# Nanobody design against a holin

The target is a protein annotated as a holin, and the sequence used here may be just one domain of it.

Target sequence: MARHEWSRLYKTAAWRRLREYQLSLQPLCEFCLRTEDVTAADIVDHIKAHKGDLELFHDPSNLQSLCKHHHDSAKR

The binder is a nanobody (VHH) of 118 residues, numbered sequentially along the chain rather than by an antibody scheme.

Starting nanobody: QVQLVESGGGLVQAGGSLRLSCVVSGSISSKDVLGWYRQAPGKQRELVAAIRGSRSTLYVDSVKGRFTISKDNAKKTVYLQMNSLKPEDTADYFCNLTRIGYPIYGVWGQGTQVTVSS

Predicted complex (target, then binder):
């Protein structure tokens, strides 16, 4: 839903490379690290909303790895 | 400063077993995630197994039932018991420690090579 406005950015080769890179660095759900659990990440999300800013969108330090549960809960 | 030293790699025939060890120097917390990763030539490094605290474990599907991660807190050592090895398990195996507040993803061992021949 929130991605419709920027959907073209997420369909680029550049985004696929960033996602793969982030998951290779952190394959664990980062929100689960704040608990006592250990869970694999499935989703790469932005820490700060990029709002179409290409520099924020492509910044590797602005990415985080999440499982579906924490990603869906953060959207609520 | 935390350092990780892996050992136990080698050449083994398909169906065989190996036990990898990773000795951790420095302080360990029960909140630390200790893990084994592997990297085959030309492929990205992938998670194999992770352990946190006394009972929280995670395995990738391709190794479930064959590999077991465990740790000995007194020896500051994490183990990967690898049974029923297949040629596709051939890779460099790396130990990792993950802790909130550390430079994330940056505490790695040097790796130990596992080669499984058919």
């Amino acid at each position: 839903m929130a991605r419709h406005e920027w959907s073209r950015l997420y369909k680029t080769a550049a985004w696929r490379r960033l996602r793969e890179y982030q998951l290779s660095l952190q394959p664990l759900c980062e929100f689960c690290l704040r608990t006592e659990d250990v869970t694999a990440a499935d989703i790469v999300d932005h820490i700060k909303a990029h709002k179409g800013d290409l520099e924020l969108f492509h910044d590797p330090s602005n990415l985080q790895s999440l499982c579906k549960h924490h990603h869906d809960s953060a959207k609520r | 400063q935390v350092q990780l030293v892996e050992s136990g790699g080698g050449l083994v025939q398909a169906g065989g077993s190996l036990r990898l060890s990773c000795v951790v120097s420095g302080s360990i917390s029960s909140k630390d995630v200790l893990g084994w990763y592997r990297q085959a030539p030309g492929k990205q490094r992938e998670l194999v197994a992770a352990i946190r605290g006394s009972r929280s474990t995670l395995y990738v599907d391709s190794v479930k039932g064959r590999f077991t991660i465990s740790k000995d807190n007194a020896k500051k050592t994490v183990y990967l018991q690898m049974n029923s090895l297949k040629p596709e398990d051939t890779a460099d195996y790396f130990c990792n420690l993950t802790r909130i507040g550390y430079p994330i993803y940056g505490v790695w061992g040097q790796g130990t090579q596992v080669t499984v021949s058919s």

The target site includes helical residues (Glu20, Tyr21, Ser24, Leu25, Glu30, Leu33 and Arg34), the strand residue Gln64, and loop residues (Gln26 to Leu28, Glu36 to Val38, Ile47, Pro60 and Ser61). All structures and outcomes below are computed, and none is measured.

Every edit is to the nanobody. Each variant is made from, and compared with, the best design so far, called the parent. The first parent is the starting nanobody, which the model cannot place on the target with confidence.

## 1. Positions 52, 58 and 98

Arginine 52 to leucine and leucine 58 to tyrosine in CDR2, together with threonine 98 to leucine in CDR3, are predicted to be tolerated, with no real gain. The edits remove a positive charge and add nonpolar and aromatic surface, but the placement stays uncertain. The parent is kept.

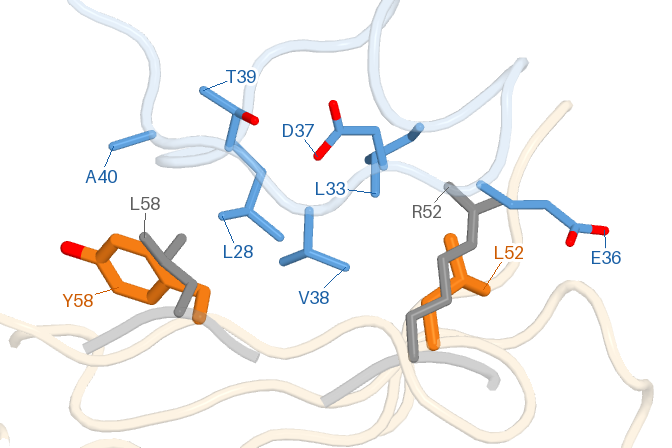
Arginine 52 to leucine and leucine 58 to tyrosine, with target residues including Leu28, Leu33, Glu36 and Val38; in close-ups, old side chains are gray, new ones orange and target residues blue. Dashes in these pictures mark polar contacts in a single prediction; only those that persist from model to model count as bonds in the text.

## 2. Positions 52, 56 and 100

With arginine 52 to tyrosine and serine 56 to tryptophan in CDR2, plus isoleucine 100 to phenylalanine in CDR3, the predicted effect is negative. Aromatic rings can bury much surface when they meet a matching patch. No dependable pose emerges here, so contacts cannot explain the loss, and the edits are dropped.

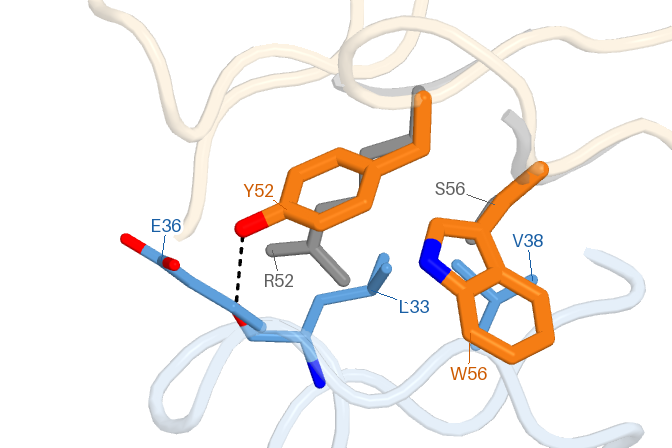
Arginine 52 to tyrosine and serine 56 to tryptophan, with target Leu33, Glu36 and Val38 and the old binder laid onto the new pose.

## 3. Positions 56, 104 and 105

Serine 56 to lysine in CDR2 joins isoleucine 104 to leucine and tyrosine 105 to glutamate in CDR3. The predicted effect is neutral.

Where the parent has no reliable contacts, Lys56 now hydrogen-bonds to the backbone of target Glu36, and Leu104 rests against target Glu30 and Arg34. Glu105 finds no lasting partner. These contacts do not add up to a better design, and the parent stays.

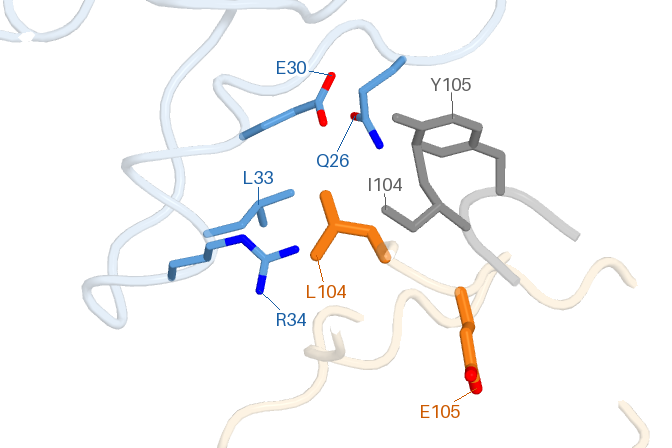
Isoleucine 104 to leucine and tyrosine 105 to glutamate, with target Gln26, Glu30, Leu33 and Arg34 and the old binder laid onto the new pose.

## 4. Positions 52 and 104

Arginine 52 to histidine in CDR2, paired with isoleucine 104 to valine in CDR3, is predicted to be damaging. Both side chains get shorter, and histidine is mostly uncharged at neutral pH. Without a settled pose, the loss cannot be traced to either edit. Neither is kept.

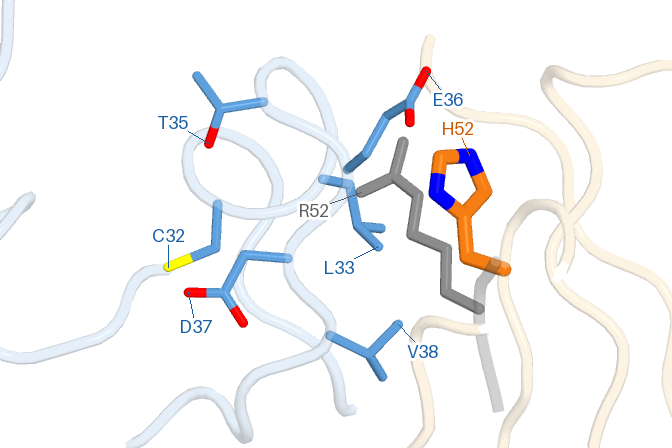
Arginine 52 to histidine, with the target stretch from Cys32 to Val38.

## 5. Positions 56 and 57

Two neighbouring CDR2 edits, serine 56 to arginine and threonine 57 to isoleucine, leave the modelled interface about as good as before. Arg56 only grazes target Glu36, Asp37 and Val38, and Ile57 brushes target Val38. A positive charge should suit this acidic loop, but such light contact apparently contributes little. The parent remains.

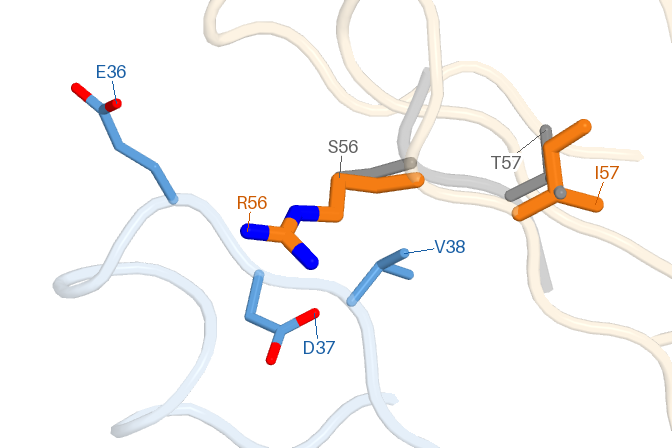
Serine 56 to arginine and threonine 57 to isoleucine, with target Glu36, Asp37 and Val38.

## 6. Positions 52, 56 and 100

Arginine 52 to lysine and serine 56 to aspartate in CDR2, with isoleucine 100 to leucine in CDR3, are predicted to be tolerated. Lysine preserves the positive charge and leucine the hydrophobic bulk, while aspartate adds a negative charge. The pose is still unresolved, so this says little about what each position prefers. The edits are not carried forward.

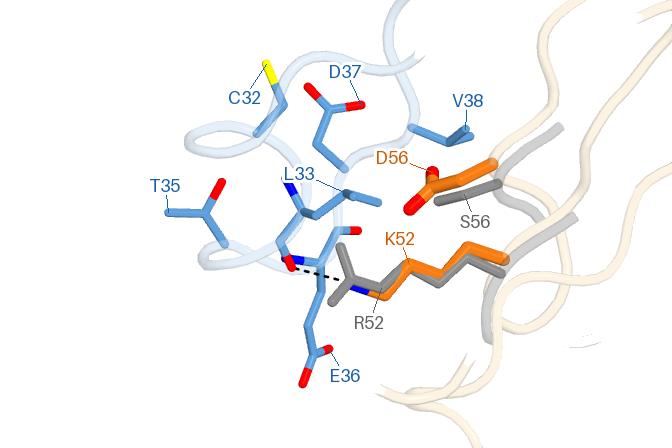
Arginine 52 to lysine and serine 56 to aspartate, with target residues Cys32 to Val38.

## 7. Positions 33 and 56

When valine 33 to glycine in CDR1 is combined with serine 56 to proline in CDR2, the modelled interface deteriorates. Glycine removes a hydrophobic side chain and loosens the backbone, whereas proline restricts it. Either might disturb a loop, though there are no reliable contacts to confirm this. The variant is discarded.

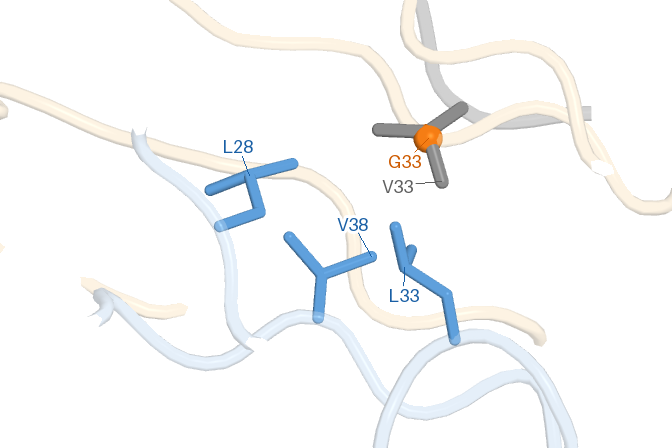
Valine 33 to glycine, with target Leu28, Leu33 and Val38.

## 8. Positions 50 and 58

The predicted effect of alanine 50 to lysine and leucine 58 to alanine, both in CDR2, is negative. A long charged chain replaces a methyl group at one position, and most of a hydrophobic side chain disappears at the other. Less nonpolar surface is a possible cause, but the placement is too uncertain to tell. The parent is retained.

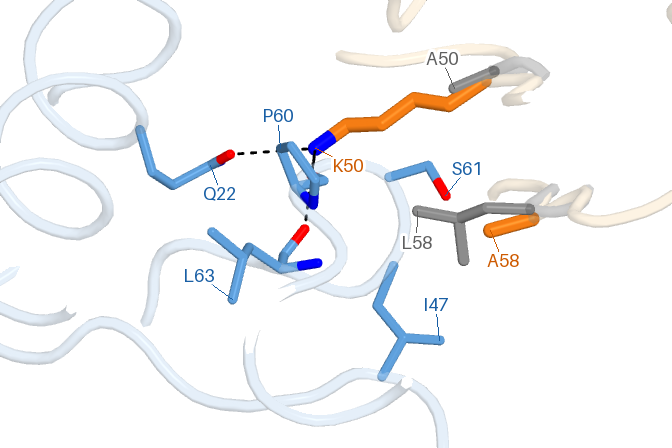
Alanine 50 to lysine and leucine 58 to alanine, with target Gln22, Ile47, Pro60, Ser61 and Leu63 and the old binder laid onto the new pose.

## 9. Positions 57 and 105

Threonine 57 to methionine in CDR2 and tyrosine 105 to phenylalanine in CDR3 make no appreciable predicted difference. Each gives up a hydroxyl group for a more hydrophobic side chain, and position 105 keeps its ring. The nanobody still has no well-defined position on the target, and the parent stands.

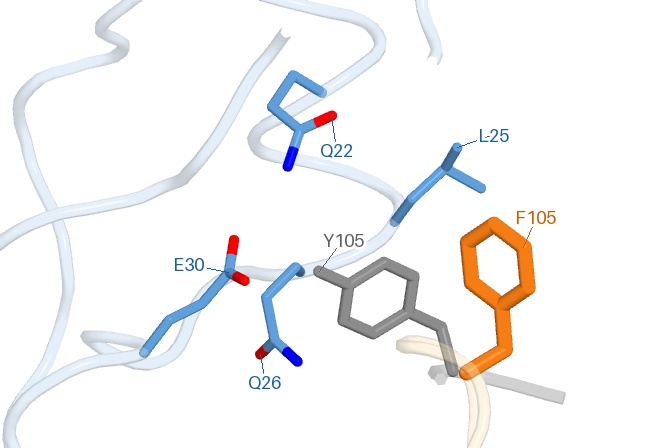
Tyrosine 105 to phenylalanine, with target Gln22, Leu25, Gln26 and Glu30.

## 10. Positions 50, 98 and 104

Alanine 50 to leucine in CDR2, with threonine 98 to leucine and isoleucine 104 to leucine in CDR3, is predicted to be damaging. The first two add hydrophobic bulk, and the third only moves a branch point. Both CDR3 edits appear in earlier neutral variants, which casts some suspicion on Leu50, but nothing isolates it and no trustworthy pose forms. All three are dropped.

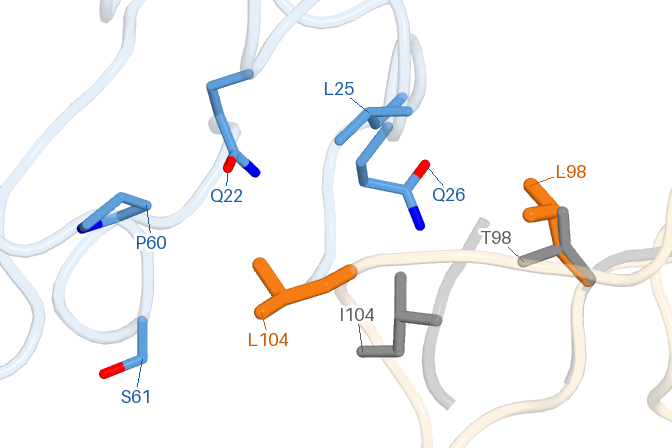
Threonine 98 to leucine and isoleucine 104 to leucine, with target Gln22, Leu25, Gln26, Pro60 and Ser61 and the old binder laid onto the new pose.

## 11. Positions 50, 58 and 105

This variant carries alanine 50 to aspartate and leucine 58 to arginine in CDR2, and tyrosine 105 to alanine in CDR3. The modelled interface deteriorates. Two nonpolar residues become charged and an aromatic ring is lost. Charges are costly to bury without partners, although the unsettled pose leaves the actual cause open. The parent is kept.

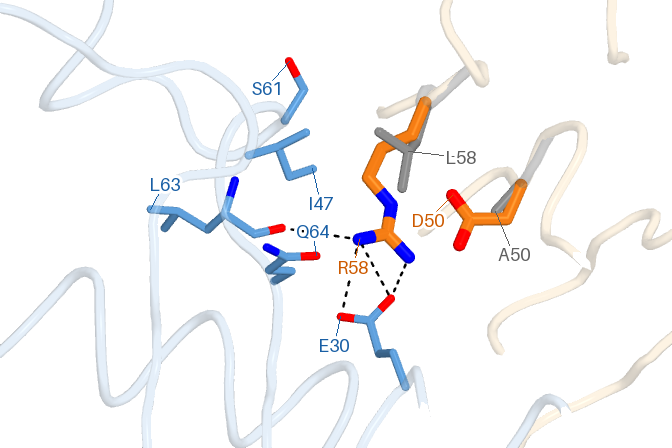
Alanine 50 to aspartate and leucine 58 to arginine, with target Glu30, Ile47, Ser61, Leu63 and Gln64 and the old binder laid onto the new pose.

## 12. Positions 31, 33 and 105

For lysine 31 to aspartate and valine 33 to arginine in CDR1, along with tyrosine 105 to valine in CDR3, the predicted effect is negative. CDR1 has one charge reversed and another placed at a formerly hydrophobic position, while CDR3 loses a ring. No dependable contacts account for the result, and the edits are set aside.

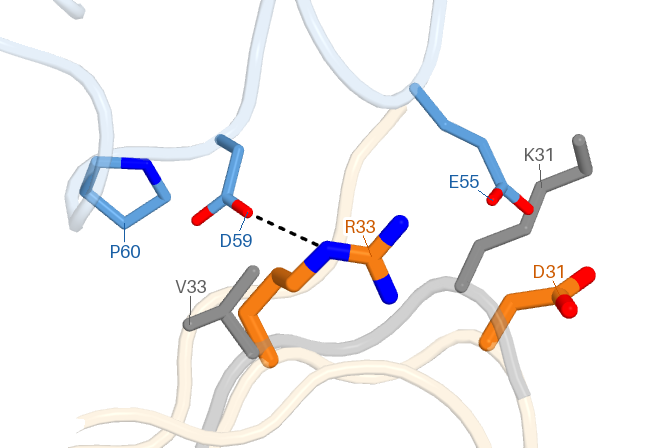
Lysine 31 to aspartate and valine 33 to arginine, with target Glu55, Asp59 and Pro60 and the old binder laid onto the new pose.

## 13. Positions 58 and 98

Leucine 58 to isoleucine in CDR2 and threonine 98 to phenylalanine in CDR3 are together predicted to be damaging. The first changes shape without changing size, and the second puts a large ring near the base of CDR3. Crowding is conceivable, but with the placement in doubt it remains a guess. The parent stays.

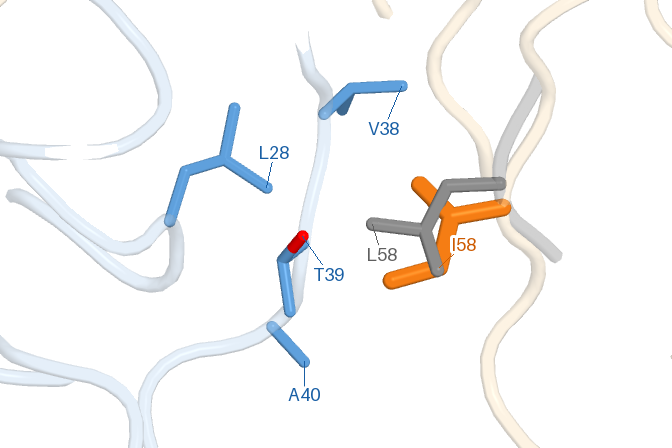
Leucine 58 to isoleucine, with target Leu28, Val38, Thr39 and Ala40.

## 14. Positions 52, 56 and 57

With arginine 52 to tyrosine, serine 56 to arginine and threonine 57 to aspartate, all in CDR2, the modelled interface deteriorates. The loop's positive charge moves to position 56 and gains an acidic neighbour. Arg56 touches the target lightly in variant 5, but here even the pose is unclear. None of the edits is kept.

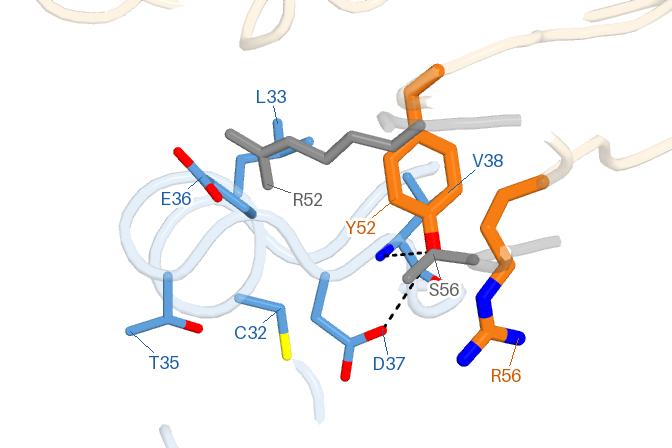
Arginine 52 to tyrosine and serine 56 to arginine, with target residues Cys32 to Val38.

## 15. Positions 31, 34 and 100

Lysine 31 to arginine and leucine 34 to methionine in CDR1, plus isoleucine 100 to valine in CDR3, are predicted to be tolerated. All three are conservative, preserving charge or hydrophobic character, which fits the lack of change. The placement remains ambiguous and the parent is not replaced.

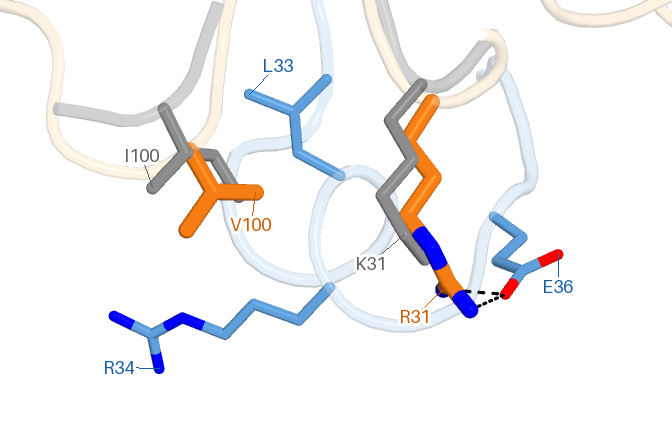
Lysine 31 to arginine and isoleucine 100 to valine, with target Leu33, Arg34 and Glu36.

## 16. Positions 33 and 52

Valine 33 to serine in CDR1 and arginine 52 to tryptophan in CDR2 have a negative predicted effect, and the variant is discarded. There is again no reliable pose to interpret. Every variant so far that replaces Val33, or puts an aromatic ring at position 52, fares worse, although each also carries other edits.

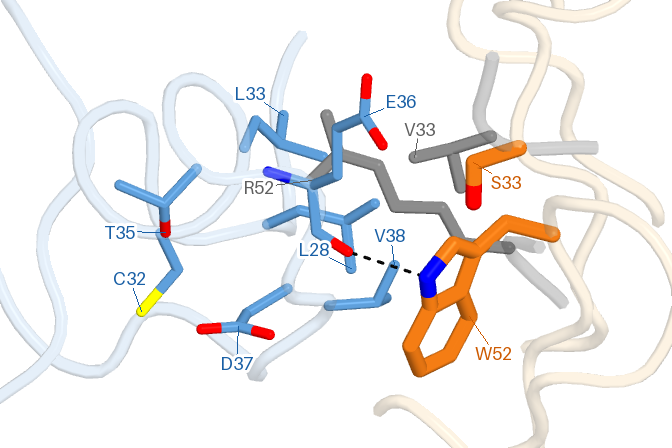
Valine 33 to serine and arginine 52 to tryptophan, with target Leu28 and the stretch from Cys32 to Val38.

## 17. Positions 52, 58 and 102

Arginine 52 to leucine and leucine 58 to tryptophan in CDR2 come with tyrosine 102 to arginine in CDR3. The modelled interface improves greatly, and this variant becomes the parent.

The old residues have no contacts that can be trusted, whereas all the new ones engage the target. Leu52 lies against target Glu36 and Val38. Trp58 covers target Pro27, Leu28 and Val38, a nonpolar patch well suited to a broad, flat ring. Arg102 forms a salt bridge with target Glu30 and hydrogen-bonds to the backbone of target Ser61 and Leu63.

Hydrophobic packing by CDR2 and a polar anchor in CDR3 plausibly fix the orientation together, but no single edit can take the credit. Leu52 is also in variant 1, alongside Tyr58 and Leu98, without benefit, so it does not guarantee a gain.

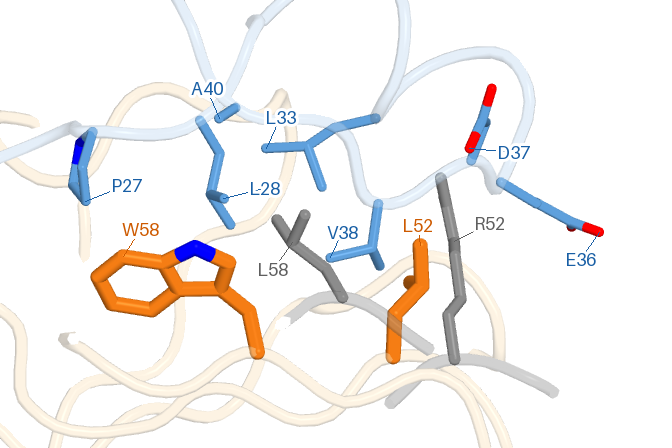
Arginine 52 to leucine and leucine 58 to tryptophan, with target residues including Pro27, Leu28, Leu33, Glu36 and Val38.

## 18. Positions 56 and 104

Serine 56 to lysine in CDR2 and isoleucine 104 to leucine in CDR3 are predicted to be advantageous. Both are carried into the new parent.

Ser56 sits against target Val38. The longer, positive Lys56 instead makes a salt bridge with target Asp37 and a hydrogen bond to the backbone of target Glu36. Ile104 contacts target Ser61, and Leu104 keeps that contact while also reaching the hydrophobic target Leu25. Arg102 shifts as well: it loses its backbone hydrogen bonds to target Ser61 and Leu63, gains packing against target Ile47, and comes close to the like charge of target Arg34.

Better charge pairing and extra nonpolar contact probably outweigh those costs, though the two edits are not separated. The same pair brings no gain in variant 3. It may need the pose established in variant 17, or the accompanying Glu105 may cancel its benefit there.

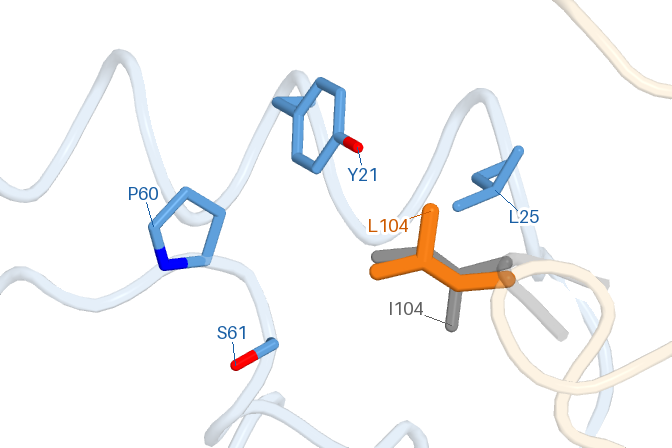
Isoleucine 104 to leucine, with target Tyr21, Leu25, Pro60 and Ser61.

## 19. Positions 53 and 102

With glycine 53 to serine in CDR2 and arginine 102 to leucine in CDR3, the predicted effect is negative, and the parent is retained.

Ser53, like the glycine, only skims target Glu36. In the parent, Arg102 lies against target Glu30 and Ile47, forms a salt bridge with that glutamate and hydrogen-bonds to target Gln64. The shorter, uncharged Leu102 holds no consistent contact with the target. Elsewhere, the binder's Ile100 gains packing against target Arg34, while its Val33 loses contact with target Leu33.

Losing the arginine's polar interactions is the likeliest cause, even though the repulsion from target Arg34 goes too. A backbone cost from replacing glycine cannot be excluded.

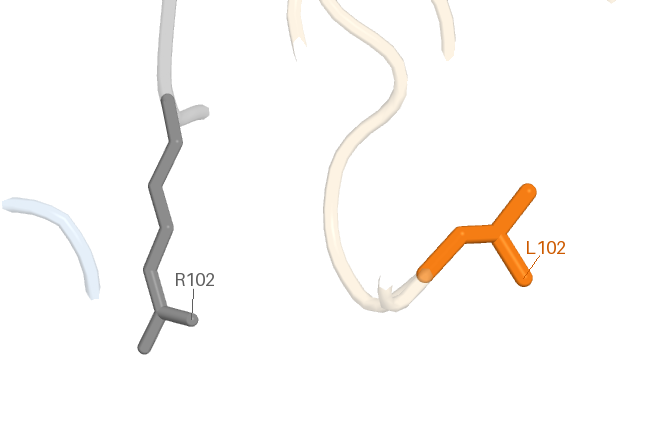
Arginine 102 to leucine, with the old binder laid onto the new pose and no target residue near enough to be drawn.

## The best design

Variant 18 is the best overall, with a confidently modelled interface that is predicted to be far better than the start. It carries arginine 52 to leucine, serine 56 to lysine, leucine 58 to tryptophan, tyrosine 102 to arginine and isoleucine 104 to leucine.

Final nanobody: QVQLVESGGGLVQAGGSLRLSCVVSGSISSKDVLGWYRQAPGKQRELVAAILGSRKTWYVDSVKGRFTISKDNAKKTVYLQMNSLKPEDTADYFCNLTRIGRPLYGVWGQGTQVTVSS

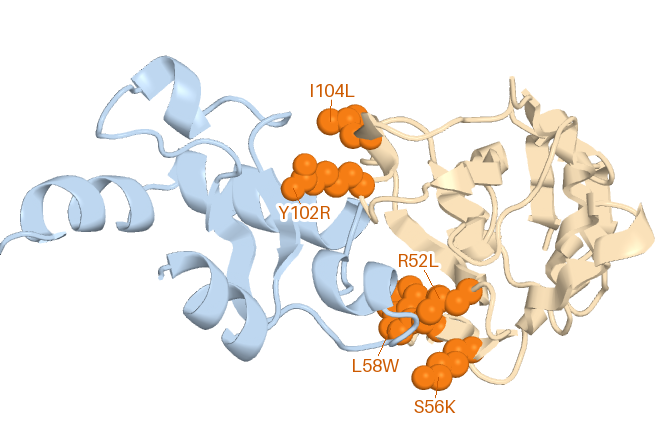
The whole final complex, with the target pale blue, the binder pale orange and side chains that differ from the start shown as orange spheres.

## What the predictions favor for this target

In CDR2, the predictions favor hydrophobic packing beside a positive charge. A large aromatic residue, Trp58, covers target Pro27, Leu28 and Val38, and an aliphatic one, Leu52, fits against target Leu33 and Glu36 to Val38. Lys56 pairs with target Asp37, while the unedited Ser54 hydrogen-bonds to target Glu36. In CDR1, Val33 adds nonpolar contact with target Leu33.

In CDR3, they favor a long, positive hydrogen-bond donor at position 102, facing target Glu30 and Gln64. Pro103 and Leu104 supply nonpolar contact with target Leu25. The backbones of Ile100 and Gly101 hydrogen-bond to target Arg34 and Gln26 respectively, and Tyr105 to the backbone of target Ser61.

The framework also takes part, although no variant tests it. The binder's Tyr37 and Trp108 meet target Leu25, and its Gln44 to Leu47 run along target Ser24.

The changes to avoid, on these predictions, are leucine in place of Arg102, aromatic rings at position 52, and replacements of Val33 or Ala50. All come from combined edits, and all but the first from uncertain poses, so they are cautions rather than rules. Added bulk or charge appears useful when it meets a matching patch on the target.